# Mutating a minibinder against UPF0235 protein DGU45_04640

The target was UPF0235 protein DGU45_04640, from Planctomycetota.

Target sequence: MSDDAEKPVEFPELKSTPEGIELSVRAIPGASRNSTGEIRQGALVVKVTTAPEKGKANRTICEVLSGTLGIPKSRIRLLRGEQSRRKTFLLMKITSNEVEEALRSHLE

Starting binder, 82 residues: SEEELAKEWKKQKEKLKELLKKFREIVKKKGIKDPDVLDIIRNIQARINYMERSPPEKEYVEFVKKTIKKYEKVLKKLEALQ

Here is the predicted structure of the unmutated complex.
């Protein structure tokens, strides 16, 4: 039996609350494609192609999160950081383990 | 009804599984390396996983129907590429 060296999978910091899971996001607007898969200082980096126009980047971030996490946008709510690149989103009807499992294939 | 919802849930889950199979086949056949296409595979799998562990939900069925419609358009474009 050999112990393969496991590559550490870094997950974003997740905070459980009665309303759902709070996810820290670092937004990068004006990217070449919509994507996620990097962690920076506990935050999930979300790149979006939209310019940093008020509100438009936030909607695109919700679309990326919805696709990645496999939950409807109605379960994703921006809590803080509307005008900031560092944002907090509430994820409803999903557990921390489910968030991590959904992110696993993207965080390589 | 609850019975009708469960039937629709199973139907949509099977459609996702068929769509996943088609994407995997075309990626392999055409050697597609586009990260946006590979993300679609991951996104479909995430929805299948949700439906495997969750009881039927009407809102989620509608979410999946929209997802299938969206990705079927992408698949048609991929099938048209040389």
């Amino acid at each position: 039996m050999s112990d393969d060296a496991e590559k550490p999978v870094e997950f974003p910091e997740l905070k459980s609350t009665p309303e759902g899971i709070e996810l820290s996001v670092r937004a990068i607007p004006g990217a070449s494609r919509n994507s996620t898969g990097e962690i920076r200082q506990g935050a999930l980096v979300v790149k979006v192609t939209t310019a940093p126009e008020k509100g438009k980047a936030n909607r695109t971030i919700c679309e990326v999160l919805s696709g990645t996490l496999g939950i409807p946008k109605s379960r994703i709510r921006l809590l803080r950081g509307e005008q900031s690149r560092r944002k907090t989103f509430l994820l409803m009807k999903i557990t921390s383990n489910e968030v991590e499992e959904a992110l696993r294939s993207h965080l390589e | 009804s609850e019975e009708e919802l469960a039937k629709e849930w199973k139907k949509q889950k099977e459609k996702l599984k068929e769509l996943l199979k088609k994407f995997r086949e075309i990626v392999k056949k055409k050697g597609i390396k586009d990260p946006d296409v590979l993300d679609i595979i991951r996104n479909i799998q995430a929805r299948i996983n949700y439906m495997e562990r969750s009881p039927p939900e009407k809102e989620y069925v509608e979410f999946v129907k929209k997802t299938i419609k969206k990705y079927e358009k992408v698949l048609k474009k991929l099938e048209a590429l040389q």

All structures and outcomes here are computer predictions, unconfirmed by experiment.

## 1. R42E

Arg42, in the binder's second helix, rested against the target's Ser105 and His106. Compared with the starting design, R42E was predicted to bind far more weakly and was dropped. No reliable binding pose emerged. Glutamate is shorter and oppositely charged, so it may have lacked the reach or the charge this helical patch suits.

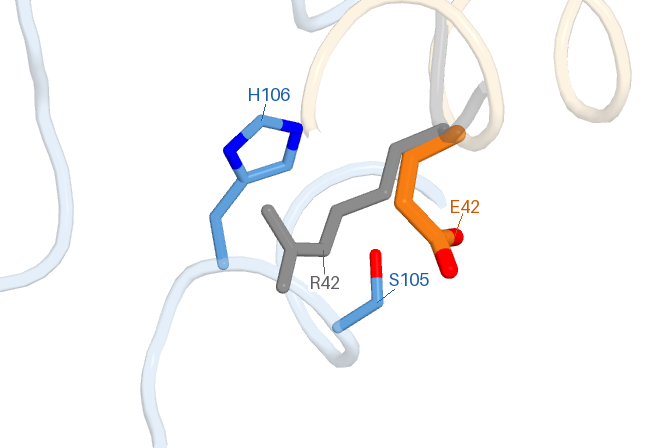
R42E overlaid on the earlier pose near target Ser105 and His106, with the old side chain gray, the new one orange and target residues blue. Here and below, any dashes link polar atoms that lie close in one sampled model; the discussion ignores those that don't recur across predictions.

## 2. K58E and T67S

Lys58 and Thr67, in the binder's third helix, had no consistent contact with the target. Carrying K58E and T67S, the binder improved in predicted binding and became the working design. Neither new residue made steady contact either, so the contacts do not explain the gain.

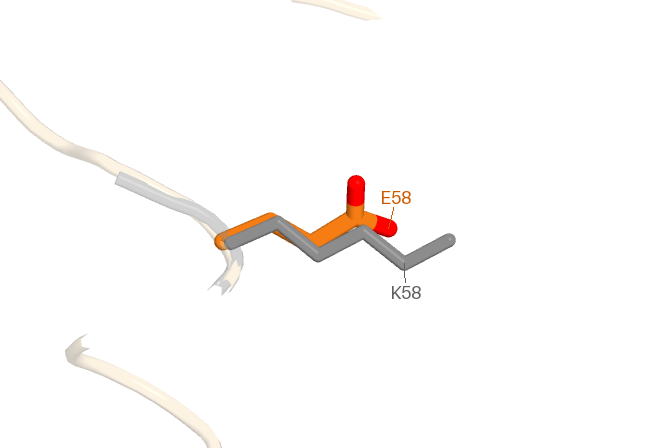
K58E, with no target residue close enough to draw.

## 3. P35E and E59R

The binder's Pro35, in helix 2, lay against target Arg33. Its Glu59, in helix 3, hydrogen-bonded to target Ser74 and formed a salt bridge with Arg75.

The sequence containing P35E and E59R was modelled as binding much more loosely, and was discarded. It had no dependable pose. Arginine at 59 would put like charges face to face, a plausible cause, though P35E may have contributed.

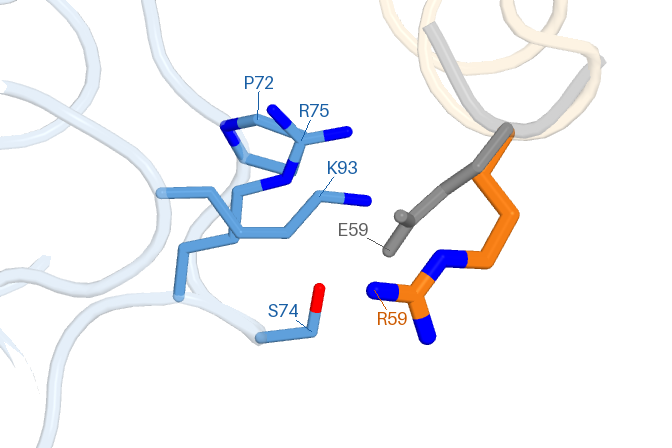
E59R superimposed on the earlier pose, near target Pro72, Ser74, Arg75 and Lys93.

## 4. E57D

Glu57, in the loop between binder helices 2 and 3, formed another salt bridge with target Arg75. Put simply, E57D was predicted to make the binder stick more tightly, and it joined the working design.

Aspartate kept the bridge with one less carbon. Binder Asp39 gained contact with target His106, while binder Asn43 and Tyr50 hydrogen-bonded to the target backbone at Gly67 and Lys93, respectively. Binder Arg53 lost its hold on target Glu98. The shorter acid may have let helix 2 settle more favorably.

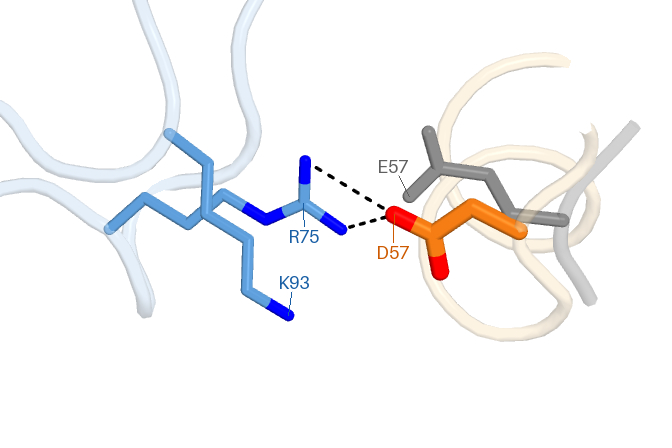
E57D beside target Arg75 and Lys93.

## 5. A46P and S54Y

Ala46, in binder helix 2, only grazed target Thr68, Leu69 and Ala102, and Ser54, in the following loop, hardly reached target Glu98. With A46P and S54Y in place, the binder plausibly bound better, according to the prediction, and both were kept.

Pro46 nestled against Ala102, and Tyr54 lay against Glu98 and hydrogen-bonded to it. Binder Arg53 regained its Glu98 bridge, although binder Tyr50 lost contacts with target Ile71 and Lys93. Both larger side chains may have filled gaps, offsetting proline's usual cost within a helix, but neither was tested alone.

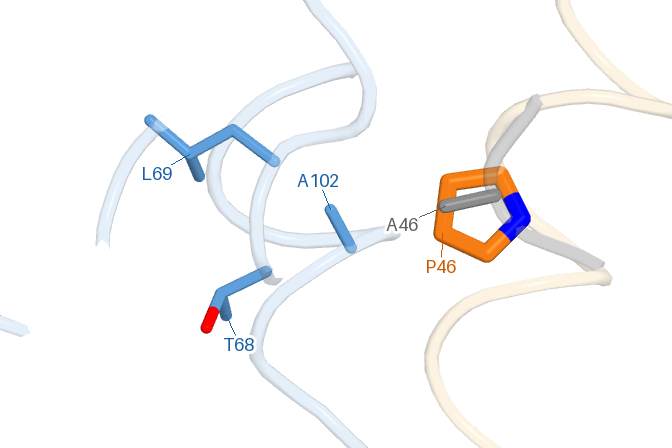
A46P among target Thr68, Leu69 and Ala102.

## 6. D39K and E59P

Asp39, in binder helix 2, formed a salt bridge with target Arg33 and touched His106. Binder Glu59 contacted target Pro72, Ser74 and Arg75. All told, the D39K/E59P mutant was predicted to bind more weakly, and it was set aside.

Lys39 made only a hydrogen bond to the backbone of target Asn34, and Pro59 had no lasting contact. Removing two acids that paired with target arginines probably explained the decline.

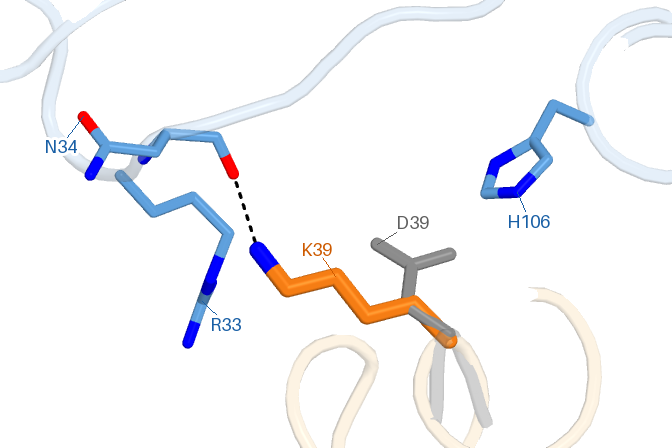
D39K near target Arg33, Asn34 and His106.

## 7. Y50H and Y60W

Tyr50, in binder helix 2, hydrogen-bonded to target Arg75. Tyr60, in helix 3, covered target Gly70 and Pro72 and hydrogen-bonded to the Gly70 backbone. Against the working design, Y50H with Y60W came out far weaker in predicted binding and was not kept.

His50 instead met target Ile94 and Glu98, hydrogen-bonding to the latter. Trp60 lay on Pro72 and Arg75, without the Gly70 bond. Binder Arg47 lost its contacts, and binder Glu59 its salt bridge. Either ring swap could have unsettled the fit along this target loop.

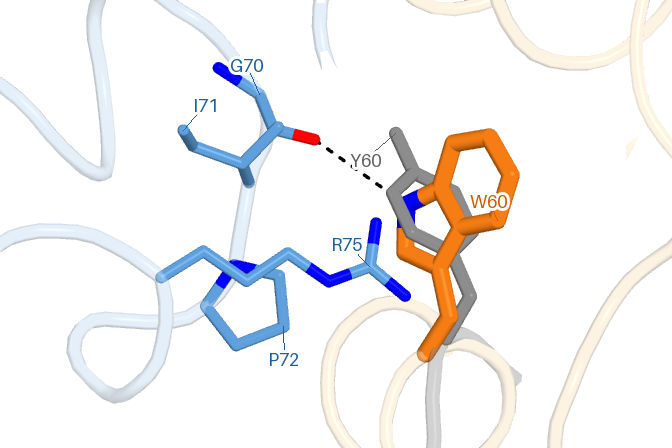
Y60W beside target Gly70, Ile71, Pro72 and Arg75.

## 8. P35N

Binder Pro35 leaned on target Arg33. Carrying P35N, the binder was essentially unchanged in predicted binding, and the working design kept proline. Asn35 only brushed Arg33, suggesting that this contact contributed little.

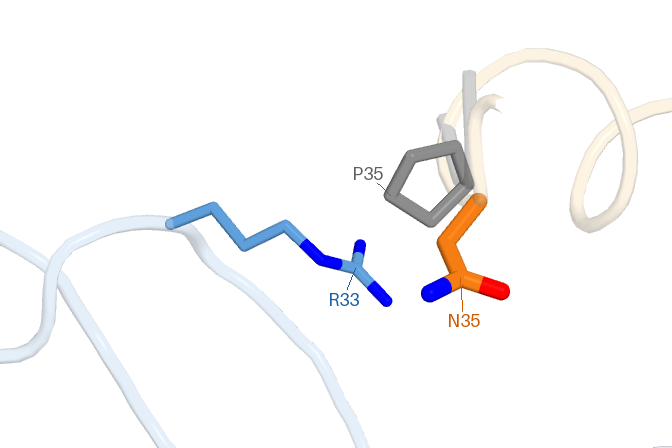
P35N next to target Arg33.

## 9. D39W and R42Q

Binder Asp39 contacted target Arg33 and His106, while binder Arg42 lay against Ser105 and His106 and now hydrogen-bonded to the Ser105 backbone. The sequence containing D39W and R42Q bound more loosely in the prediction and was dropped.

Gln42 preserved arginine's contacts and added a hydrogen bond to His106. Trp39 still touched His106 but could not form the Arg33 bridge. That loss seemed the likelier cause, though removing the charge at 42 may also have mattered.

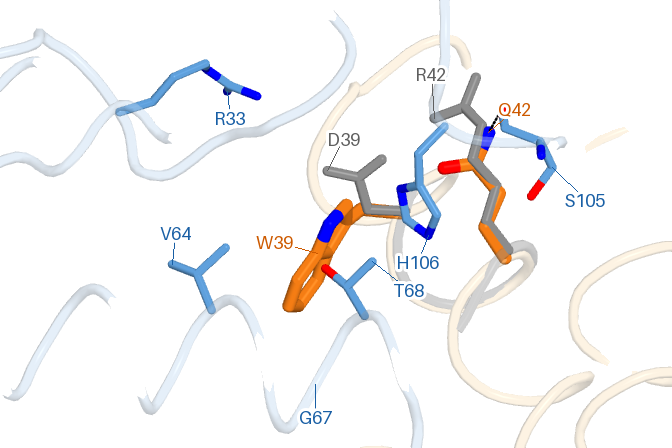
D39W and R42Q with target residues including Arg33, Ser105 and His106.

## 10. R42E and F63L

Binder Arg42 held target Ser105 and His106, and Phe63, in binder helix 3, covered the target's Gly70, Ile71 and Pro72. Put simply, R42E with F63L was expected to make the binder stick far less tightly, and both were discarded.

No trustworthy pose was found. R42E alone had done the same on the starting design, so this mutant revealed little about leucine at 63.

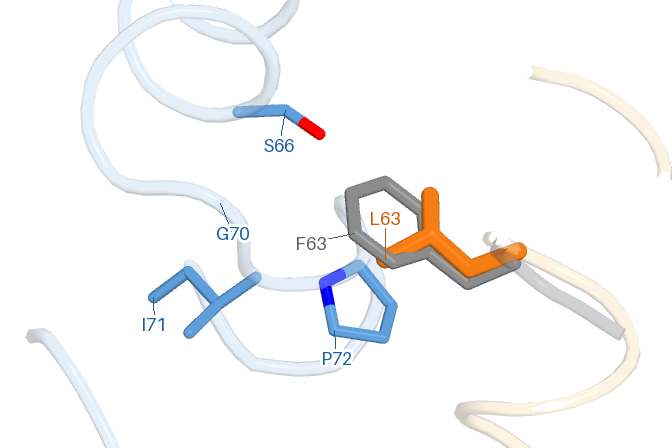
F63L overlaid on the earlier pose, near target Ser66, Gly70, Ile71 and Pro72.

## 11. R47E and Y54F

Arg47, in binder helix 2, hydrogen-bonded to the backbone of target Gly67 and rested on Gly70. Binder Tyr54 touched and hydrogen-bonded to target Glu98. With R47E and Y54F in place, the model suggested much worse binding, so the working design stood.

The pose shifted, neither new residue held a contact, and binder Asp39 left target His106. Phenylalanine lacks the hydroxyl for bonding to Glu98, and glutamate may be unwelcome near backbone carbonyl oxygens. Either could have been responsible.

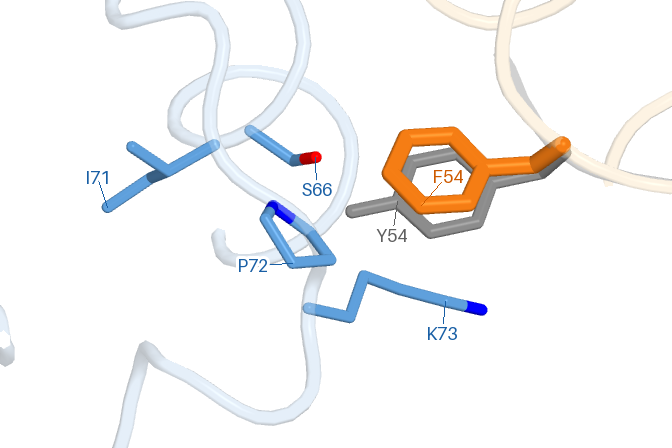
Y54F with the old binder laid onto the new pose, showing target Ser66, Ile71, Pro72 and Lys73.

## 12. D39Q and R53K

Binder Asp39 paired with target Arg33 and touched His106. Arg53, in binder helix 2, formed salt bridges with both Glu98 and Glu101 on a target helix. All told, the D39Q/R53K mutant had weaker computed binding and was not carried forward.

Gln39 offered Arg33 only a hydrogen bond, Lys53 bridged only Glu98, and binder Arg42 lost its bond to target Ser105. These mild-looking swaps probably cost charge pairing, since an amide is neutral and lysine spans two acids less readily than arginine.

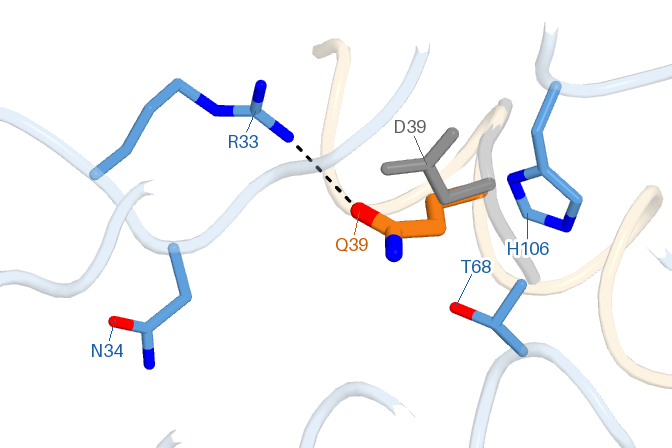
D39Q near target Arg33, Asn34, Thr68 and His106.

## 13. D36S and F63Y

Asp36, in binder helix 2, formed a salt bridge with target Arg33, and binder Phe63 covered target Gly70 through Pro72. Against the working design, D36S with F63Y was about equivalent in predicted binding and was not adopted.

Ser36 scarcely reached Arg33. Tyr63 retained the ring's packing and added hydrogen bonds to target Ser66 and the Ile71 backbone. A gain and a loss might have cancelled, or both might have been minor.

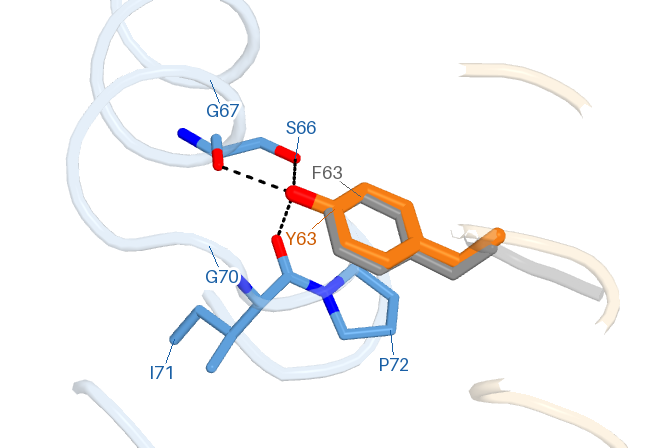
F63Y against target Ser66, Gly67, Gly70, Ile71 and Pro72.

## 14. D39N and F63R

Binder Asp39 held target Arg33 and His106, while binder Phe63 sat on the Gly70 loop. Carrying D39N and F63R, the binder was severely impaired in predicted binding, and neither mutation was kept.

Asn39 merely skimmed His106, and Arg63 barely reached target Lys73. Binder Tyr50 gained packing on target Ile71, Pro72 and Arg75, but binder Arg47 lost its contacts and Tyr54 its packing on target Glu98. Losing both a salt bridge and a flat ring over a nonpolar patch likely loosened the interface.

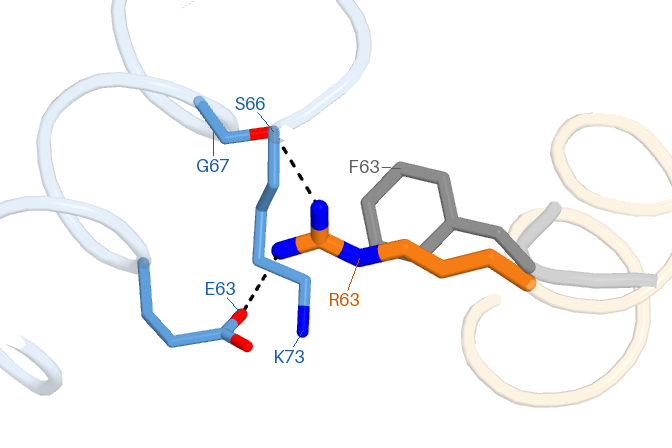
F63R with the old binder laid onto the new pose, near target Glu63, Ser66, Gly67 and Lys73.

## 15. D36E

Binder Asp36 shared target Arg33 with binder Asp39. The sequence containing D36E was predicted to bind about as tightly as before, and aspartate stayed. Glu36 made only glancing contact with Arg33. Together with the D36S mutant, this suggested that the bridge from position 36 was dispensable.

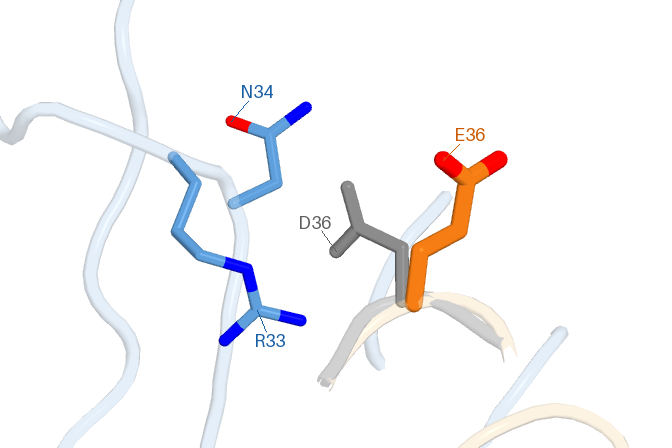
D36E near target Arg33 and Asn34.

## 16. P46D and E59K

Binder Pro46 sat against target Ala102, and binder Glu59 engaged target Pro72, Ser74 and Arg75. Put simply, P46D with E59K was predicted to make the binder stick much less tightly, and the pair was dropped.

The model found no convincing pose. Aspartate would bring charge against a nonpolar residue, while lysine would face the positive Arg75. Both were plausible causes, and the second echoed the E59R mutant.

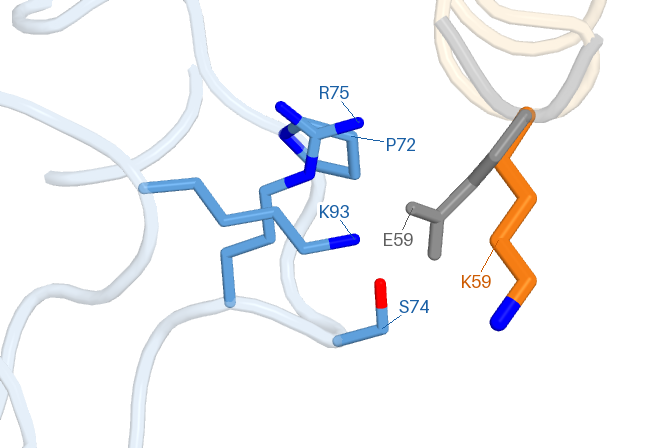
E59K superimposed on the earlier pose, near target Pro72, Ser74, Arg75 and Lys93.

## 17. R47I

Binder Arg47 bonded to the target's Gly67 backbone and touched Gly70. With R47I in place, the binder plausibly bound about the same, by the model's estimate, and arginine was retained.

Ile47 only grazed Gly70, and binder Asp39 lost contact with target His106. Arginine's contacts thus appeared optional, so the decline with R47E and Y54F more likely reflected the added negative charge, the missing hydroxyl, or both.

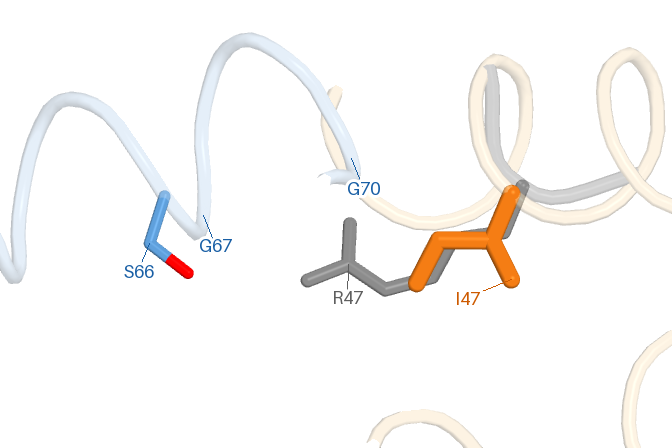
R47I beside target Ser66, Gly67 and Gly70.

## The final design

The best design was mutant 5, which had accumulated A46P, S54Y, E57D, K58E and T67S. It was predicted to bind far better than the start, with a confidently modelled interface.

Final sequence: SEEELAKEWKKQKEKLKELLKKFREIVKKKGIKDPDVLDIIRNIQPRINYMERYPPDEEYVEFVKKSIKKYEKVLKKLEALQ

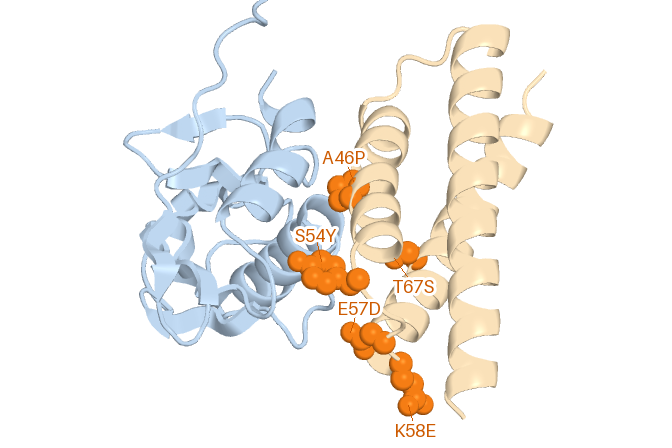
The final complex, with the target pale blue, the binder pale orange and side chains that differ from the start as orange spheres.

## What this target wants

The predictions favored acids facing the target's arginines: binder Asp39 at Arg33, and binder Asp57 and Glu59 at Arg75. Aspartate outperformed glutamate at 57. Every mutant replacing Asp39 or Glu59 had weaker predicted binding, although each carried a second mutation.

Along the target helix running through Glu98 to His106, the predictions favored binder Arg53 and Tyr54 at the acids, Pro46 against Ala102, and Arg42 at Ser105 and His106. Over the target loop from Gly70 to Arg75, they favored aromatic binder residues: tyrosine at 50 and 60, and phenylalanine or possibly tyrosine at 63.

Binder positions 35, 36 and 47 tolerated some substitutions despite losing contacts. The clearest thing to avoid was glutamate at 42. On evidence from paired mutations, the predictions also argued against positive charge at 39, 59 or 63, acids at 46 or 47, and removing the hydroxyl of Tyr54.